Biochemist: The target is a DUF1269 domain-containing protein from Actinomycetes: MTVTFDDQLGPIDYLIIEFPGGRVTAAGFAQLLELVDGGSIRVLDLEFVAATADGGARIIGLDELGPVEGFDMTVFDGASSGLADTTDLAEIGRALRPGSIAAILVYEELTMLPVIAAWERADARVLGEGVIPVADMLAALDTEPNTVAPDSHGRS

The starting minibinder is: MRDFLEALVGRLLRRIRRYYPGDPDYDSPRAALRVLREYVEFKKEGREPKSFDDFLEWRRRRR

A model of the two together, with the target as the first chain:
Amino acid sequence: MTVTFDDQLGPIDYLIIEFPGGRVTAAGFAQLLELVDGGSIRVLDLEFVAATADGGARIIGLDELGPVEGFDMTVFDGASSGLADTTDLAEIGRALRPGSIAAILVYEELTMLPVIAAWERADARVLGEGVIPVADMLAALDTEPNTVAPDSHGRS
Amino acid sequence: MRDFLEALVGRLLRRIRRYYPGDPDYDSPRAALRVLREYVEFKKEGREPKSFDDFLEWRRRRR
């Protein structure tokens, strides 16, 4: 039974990725598996979503995904936690092109967790943390730098 | 999609509160995320149950 710094949570983040034509590629998922096996992240949810004819979206299983050349997707059996709801699916469906598949990935960042845990055991205290999505940073740089409004993400 | 994680955490907390009503150890976003992590680790062991809500029911019975 392990007790130590396991009470600490790493930051939780997500990605929603569209695969045009429903052709899921092996390379990204091979890299994802390497990060999981190396202890850099913990997958909290991995779900696949297909566009429906009515402009919506539905969850599909790995068996419905079809074969992915050069990679055994069944290594991700059990990675689905069912976290997406009907509101999420409606939103994704509006963004998906016909014939596309989306992957929803929710994950915990583990790389800094042992460092933060050691500092906190030594009575150090985190005063702030956050993330700036690259798209938000690039959007701010494409407008006047002096007019960037404060973002509300990254609250601690 | 900018509020996806906030909505997710809110949904998790509401689901957990149904199984642990009035329990302060389960009445925070941090507690909800720890229970989710526990479920993810539980699934790696190949154990039943196979859904988050069924896991919460199973967990509640074991105390």
């Amino acid at each position: 039974m392990t007790v130590t710094f396991d009470d600490q949570l790493g930051p939780i983040d997500y990605l929603i990725i569209e695969f045009p034509g429903g052709r899921v590629t092996a390379a990204g998922f091979a890299q994802l598996l390497e990060l999981v096996d190396g202890g850099s992240i913990r997958v909290l949810d991995l779900e696949f979503v297909a566009a429906t004819a009515d402009g919506g979206a539905r969850i599909i299983g790995l068996d419905e995904l079809g074969p992915v050349e050069g990679f055994d997707m069944t290594v991700f059996d059990g990675a689905s936690s069912g976290l997406a709801d009907t509101t999420d699916l409606a939103e994704i469906g509006r963004a998906l092109r016909p014939g596309s598949i989306a992957a929803i990935l929710v994950y915990e960042e583990l790389t800094m967790l042992p460092v933060i845990a050691a500092w906190e055991r030594a009575d150090a205290r985190v005063l702030g943390e956050g993330v700036i999505p690259v798209a938000d940073m690039l959007a701010a740089l494409d407008t006047e730098p002096n007019t960037v409004a404060p973002d509300s993400h990254g609250r601690s | 999609m900018r509020d996806f994680l906030e909505a997710l955490v809110g949904r998790l907390l509401r689901r957990i509160r149904r199984y642990y009503p009035g329990d302060p150890d389960y009445d925070s976003p941090r507690a909800a995320l720890r229970v989710l992590r526990e479920y993810v680790e539980f699934k790696k062991e190949g154990r039943e149950p196979k859904s988050f809500d069924d896991f919460l029911e199973w967990r509640r019975r074991r105390r």

Structural biologist: Every structure and binding effect here is computed, not measured.

Biochemist: Would L5→F, L8→A and K43→R together strengthen the binder's grip?

Structural biologist: No, the predicted grip weakens. In the starting binder, L5 rests against target I12 and Y14, L8 against target L83 and V106, and K43 hydrogen-bonds to target S81 and the backbone of G78 and S80. The variant cannot be placed reliably, and no single mutation can be blamed. The starting design remains the parent, the best so far, on which the next step builds.

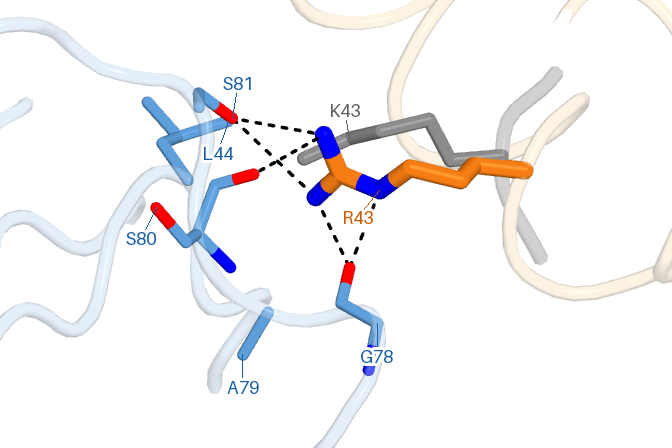
Binder K43→R near target G78, S80 and S81, with the old side chain gray, the new one orange and target residues blue. Dashes in these pictures mark polar contacts in a single prediction; the discussion ignores those that don't recur across predictions.

Biochemist: What about R11→Y? Is it worth it?

Structural biologist: Probably not; binding is predicted to fall. R11, on the binder's first helix, forms salt bridges with target D85 and D88 and a hydrogen bond to the L83 backbone. Tyrosine has no positive charge to offer those acids, which may be why no convincing complex emerges.

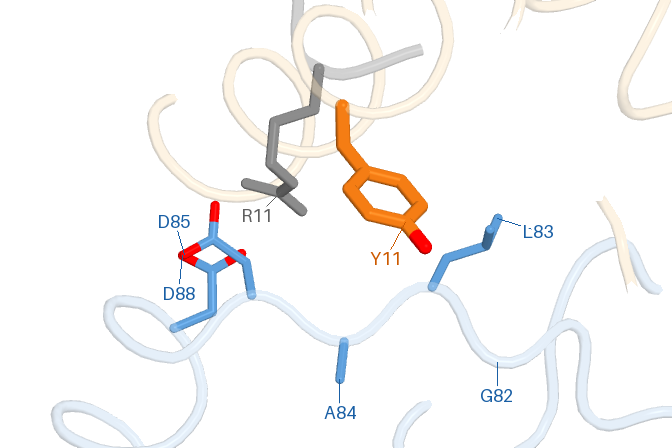
Binder R11→Y beside target L83, D85 and D88.

Biochemist: If I ordered the R34→Q variant, would it bind better or worse than the parent?

Structural biologist: Neither; the prediction is about the same, so the parent stays. On the binder's second helix, glutamine keeps arginine's hydrogen bond to the target D7 backbone and its contact with L9, losing only the packing against D7. The charge here seems dispensable.

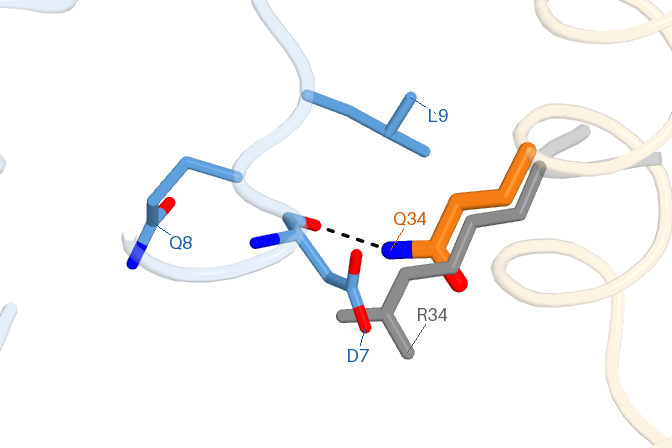
Binder R34→Q beside target D7, Q8 and L9.

Biochemist: Frankly, is R2→K with L33→P bad news for binding?

Structural biologist: Yes, predicted binding suffers badly. Binder R2, in a loop, only grazes target Y14, whereas L33 sits against target L9 and I12. Proline could both remove that hydrophobic contact and distort the second helix, though the mutations aren't separated and the variant's placement is uncertain.

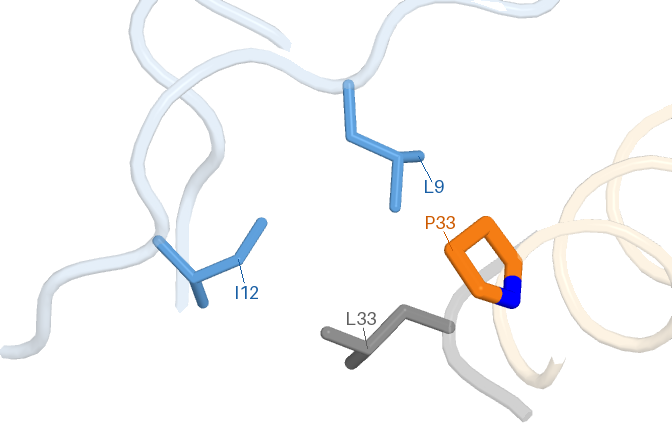
Binder L33→P near target L9 and I12, with the variant laid onto the parent's pose.

Biochemist: Assume K43→R is introduced alone. Is binding predicted to drop?

Structural biologist: Yes, it's predicted to drop, with no dependable binding mode. The charge is preserved, so shape probably matters: lysine's compact tip may fit among the hydrogen-bond acceptors of the target's G78 to S81 loop better than arginine's broad, flat group.

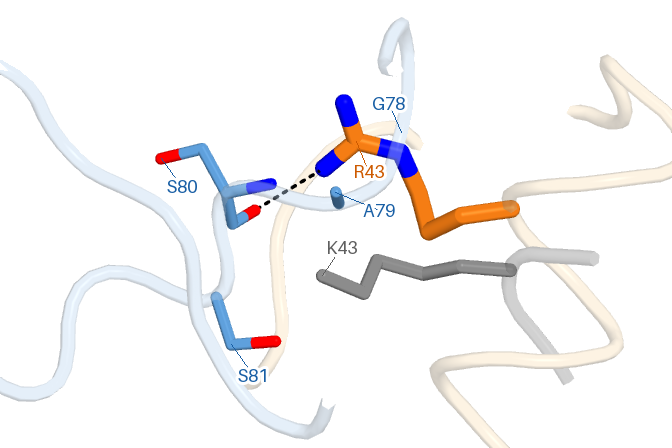
Binder K43→R beside target G78, A79, S80 and S81.

Biochemist: Would F4→S with L33→D tighten the grip?

Structural biologist: No, the modelled grip is far weaker, and the binder finds no clear position. In the parent, F4 on the first helix lies against target Y14, D88 and V106, while L33 covers target L9 and I12. A small hydroxyl and an acid presumably suit these largely nonpolar surfaces poorly, but their shares of the loss are unknown.

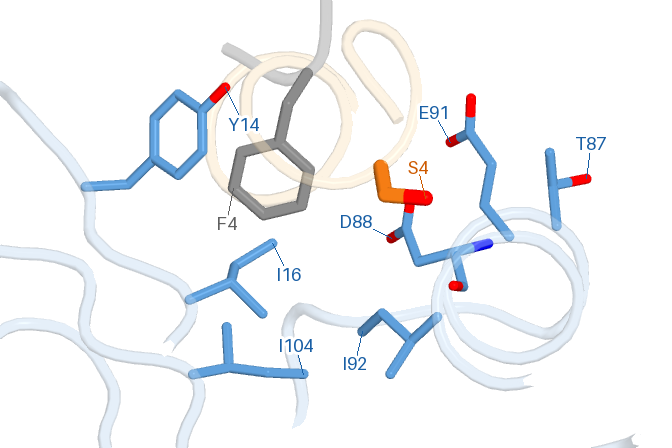
Binder F4→S near target Y14, D88 and I104, with the variant superimposed on the parent's pose.

Biochemist: Is A7→R worth making?

Structural biologist: Probably, yes. A gain in binding is predicted. Alanine at this first-helix position makes no lasting contact, while arginine reaches target T87 and forms salt bridges with D88 and E91. A long, positive side chain appears to complement that acidic target helix. This variant becomes the parent.

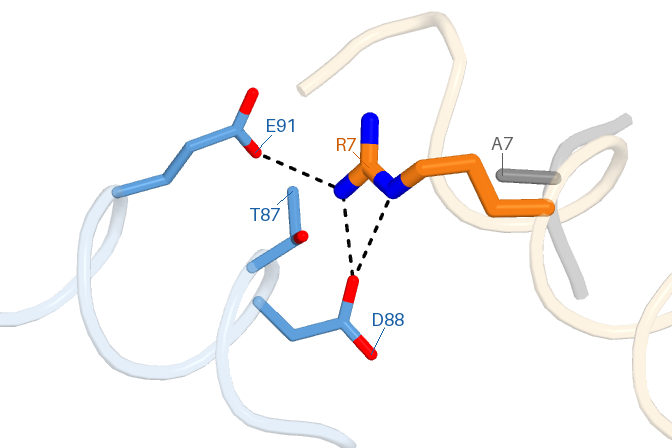
Binder A7→R beside target T87, D88 and E91.

Biochemist: Say I order R11→L with K43→R. Better or worse than the parent?

Structural biologist: Much worse; computed binding drops sharply. Leucine cannot replace binder R11's salt bridges to target D85 and D88, and K43→R is already unfavorable alone. Two polar anchors are probably disturbed at once, though there is no trustworthy structure to confirm it.

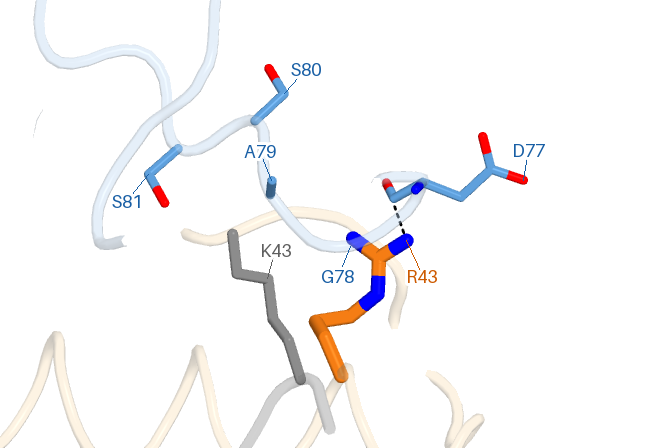
Binder K43→R near target G78, S80 and S81.

Biochemist: Is R7→S with L36→Y bad news?

Structural biologist: Yes, binding is expected to suffer greatly. Serine gives up binder R7's salt bridges to target D88 and E91. L36, on the second helix, nestles against target L44 and L83, where tyrosine's hydroxyl might be unwelcome. With two mutations and an unresolved pose, that remains a guess.

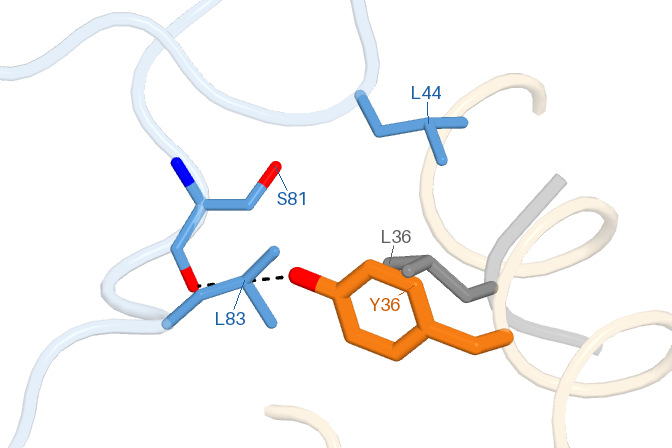
Binder L36→Y beside target L44, S81 and L83.

Biochemist: Suppose R11→L, V40→A and E48→M go in. Does predicted binding drop?

Structural biologist: Yes, it's predicted to drop steeply, leaving no reliable complex. The binder again loses R11's charge opposite target D85 and D88, and alanine shortens the V40 side chain that meets target R42 and L44. Binder E48, in a loop, has no steady partner, so I suspect the other two mutations more.

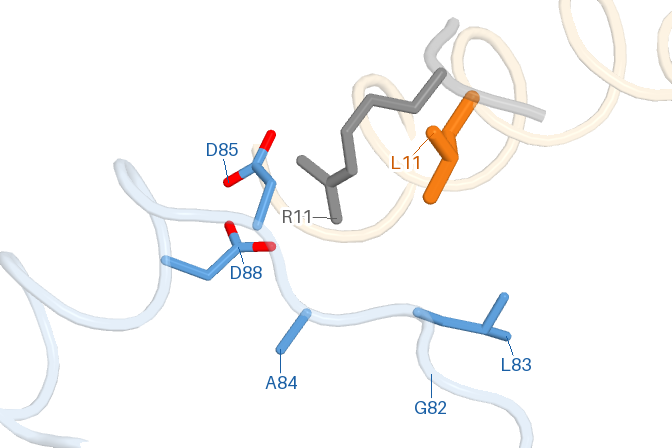
Binder R11→L near target L83, D85 and D88.

Biochemist: Would R7→Y strengthen the hold on the target?

Structural biologist: No, it weakens the predicted hold. Tyrosine makes no consistent contact where arginine pairs with target D88 and E91, suggesting that bulk cannot substitute for charge. Elsewhere, binder L8 loses its packing against target V106, as does binder R34 against target D7.

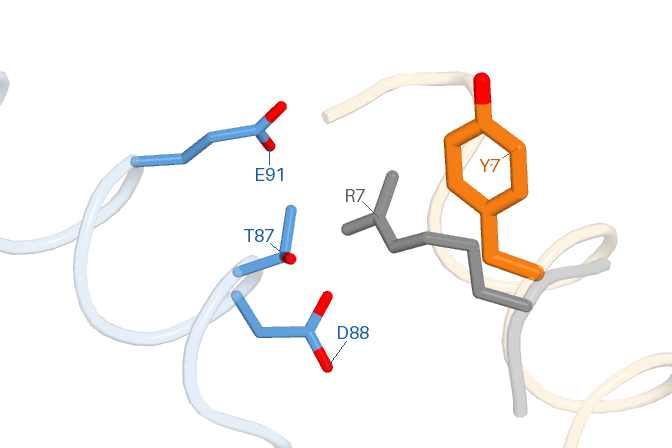
Binder R7→Y beside target T87, D88 and E91.

Biochemist: How about R7→F with L36→H? Worth it?

Structural biologist: Probably not; binding is predicted to fall a long way, and the pose is uncertain. Phenylalanine cannot form binder R7's salt bridges, and histidine brings a polar ring to the position facing target L44 and L83. Both could contribute.

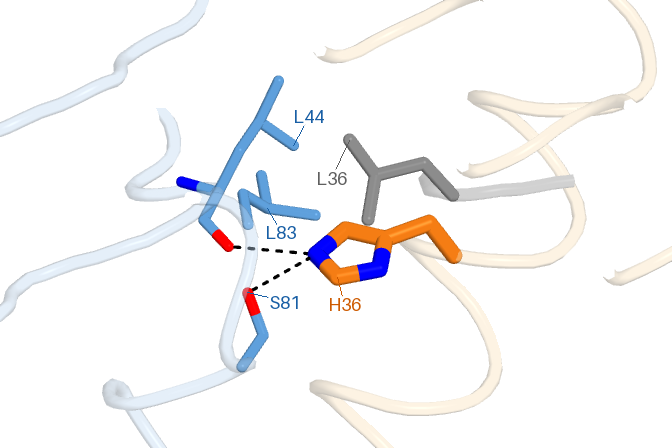
Binder L36→H beside target L44, S81 and L83.

Biochemist: If I ordered R34→L with L36→F, should I expect better or worse binding?

Structural biologist: Better; predicted binding improves, and this becomes the parent. Binder position 34 trades contact with target D7 for the hydrophobic L9. F36 keeps target L44 and L83 and adds S81, so a nonpolar ring seems to fit. Binder L12 now meets target L83, and binder R30 hydrogen-bonds to the target D7 backbone, while binder R37, Y39 and V40 each lose some packing. Neither mutation can take the credit alone.

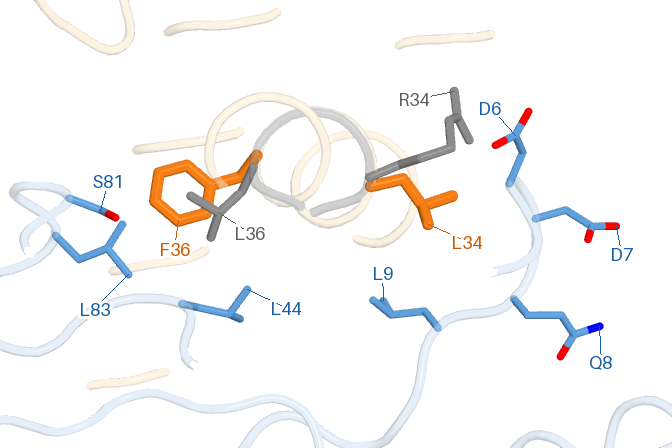
Binder R34→L and L36→F with target D7, L9, L44, S81 and L83.

Biochemist: Is Y39→F bad news for binding?

Structural biologist: No, the prediction is neutral. Y39, on the binder's second helix, only brushes target S81, and phenylalanine has no stable contact. The hydroxyl apparently adds little, and the parent stays.

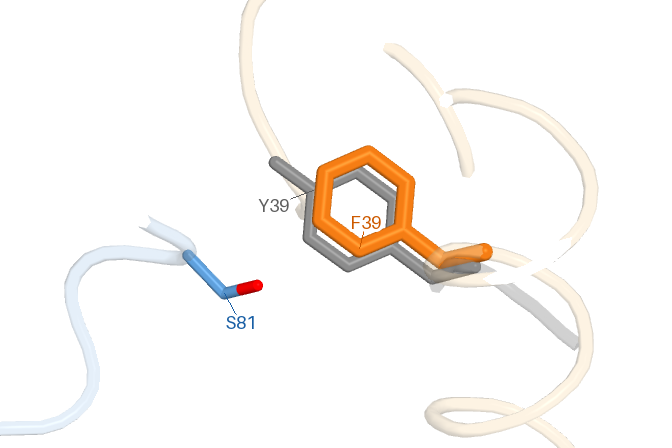
Binder Y39→F near target S81.

Biochemist: Assume the binder gets F42→H. Is a drop predicted?

Structural biologist: No, binding is predicted to stay level. Neither side chain at this second-helix position engages the target steadily, and the mutation isn't kept.

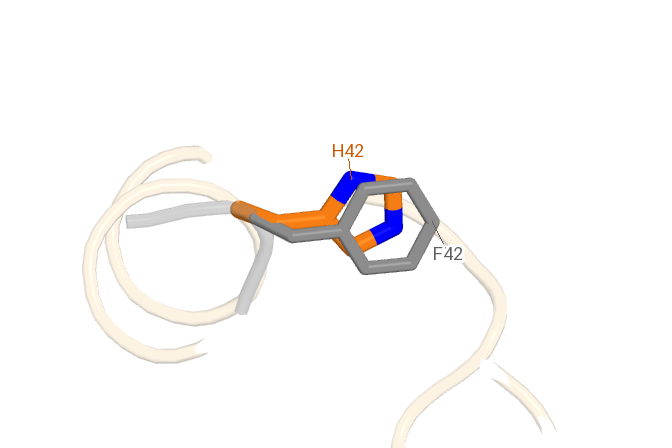
Binder F42→H, with no target residue close enough to draw.

Biochemist: Would K50→R strengthen the grip?

Structural biologist: No, modelled binding stays roughly where it is. This swaps one positive residue for another in a binder loop away from the interface. The parent keeps its lysine.

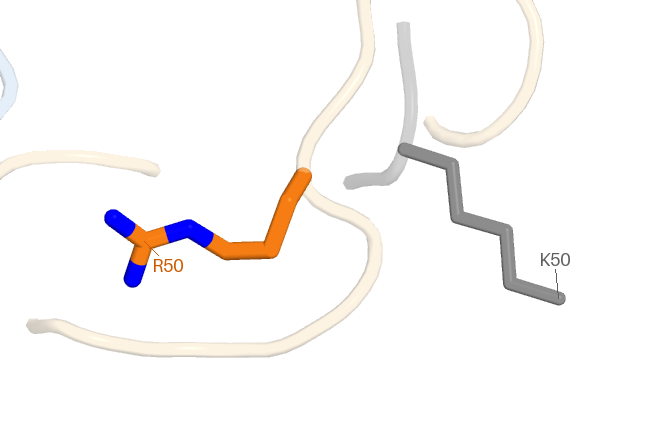
Binder K50→R, with no target residue near enough to show.

Biochemist: Are L8→A, V9→T and R15→Q worth making together?

Structural biologist: Probably, yes. A gain is predicted, and all three first-helix mutations carry forward. Binder L8 contacts target L83 and V106, whereas alanine hardly reaches L83; positions 9 and 15 have no steady contacts before or after. Meanwhile binder F4 gains target L83 and A84, binder Y39 regains target S81, and binder R7 loses target T87. The smaller alanine may let F4 settle closer, but the contacts don't establish which mutation helps.

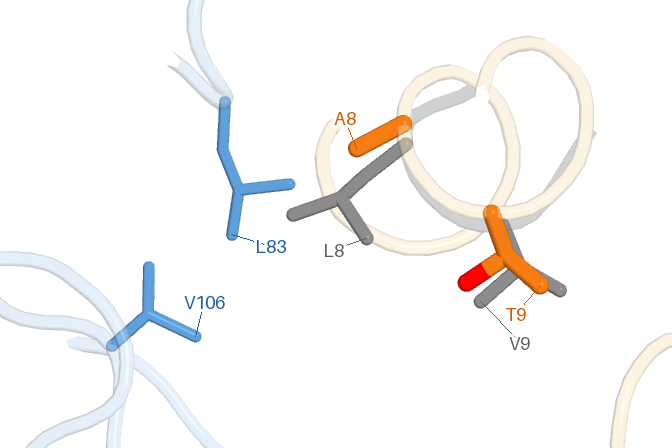
Binder L8→A and V9→T with target L83 and V106.

Biochemist: Suppose I order L33→Q with R37→E. Better or worse than the parent?

Structural biologist: Far worse; predicted binding drops heavily. Binder R37, although near the positive target R42, forms a salt bridge with target E108 and hydrogen-bonds to the Q8 backbone. Glutamate pairs with R42 instead, but loses both links and faces the negative E108. Binder Q33 still touches target L9 and I12 and adds a hydrogen bond to the G10 backbone, yet puts an amide on a greasy patch. Some contacts appear elsewhere, while those from binder L12 and R30 to target L83 and D7 vanish. Either mutation could be responsible.

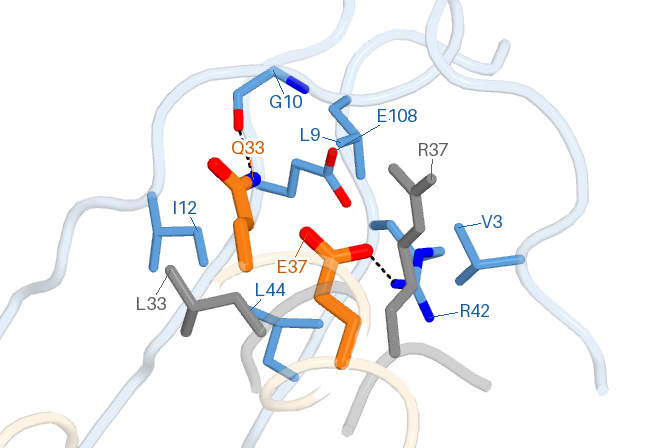
Binder R37→E and L33→Q with target L9, G10, I12, R42 and E108.

Biochemist: Which design comes out best overall?

Structural biologist: The one carrying A7→R, L8→A, V9→T, R15→Q, R34→L and L36→F, predicted to bind far better than the start, with a confidently modelled interface: MRDFLERATGRLLRQIRRYYPGDPDYDSPRAALLVFREYVEFKKEGREPKSFDDFLEWRRRRR

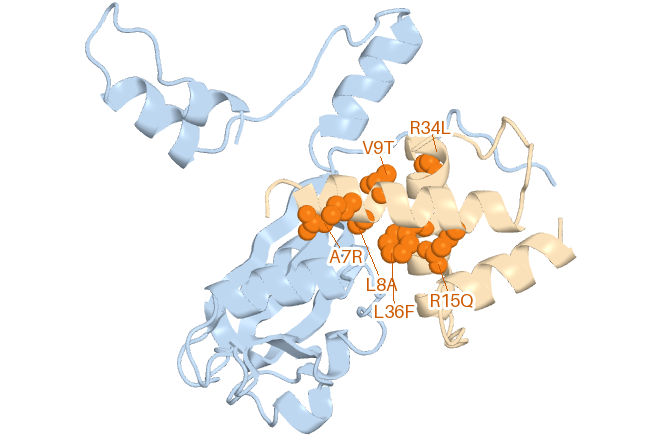
The whole final complex, with the target pale blue, the binder pale orange and side chains that differ from the start as orange spheres.

Biochemist: So what does this target want from a binder?

Structural biologist: The predictions favor a hydrophobic center built from both helices. Binder F4 and L5 cover the target strands around I12, Y14 and V106. Binder L33 and L34 cover target F5, L9 and I12, and binder F36 meets target L44 and L83, with V40 also on L44.

Around that, they favor specific polar partners: arginines at binder positions 7 and 11 for target D85, D88 and E91, binder R37 for target E108, binder E41 for target R42, and lysine at binder position 43 for the target's G78 to S81 loop. Binder position 8 can be small, at least alongside T9 and Q15, and positions 39, 42 and 50 tolerate the swaps tried.

They argue against removing the positive charge at binder position 7 or 11, and against even arginine at 43. Less certainly, because those mutations come in combinations, they disfavor serine at 4, proline or polar residues at 33, polar rings at 36 and a reversed charge at 37.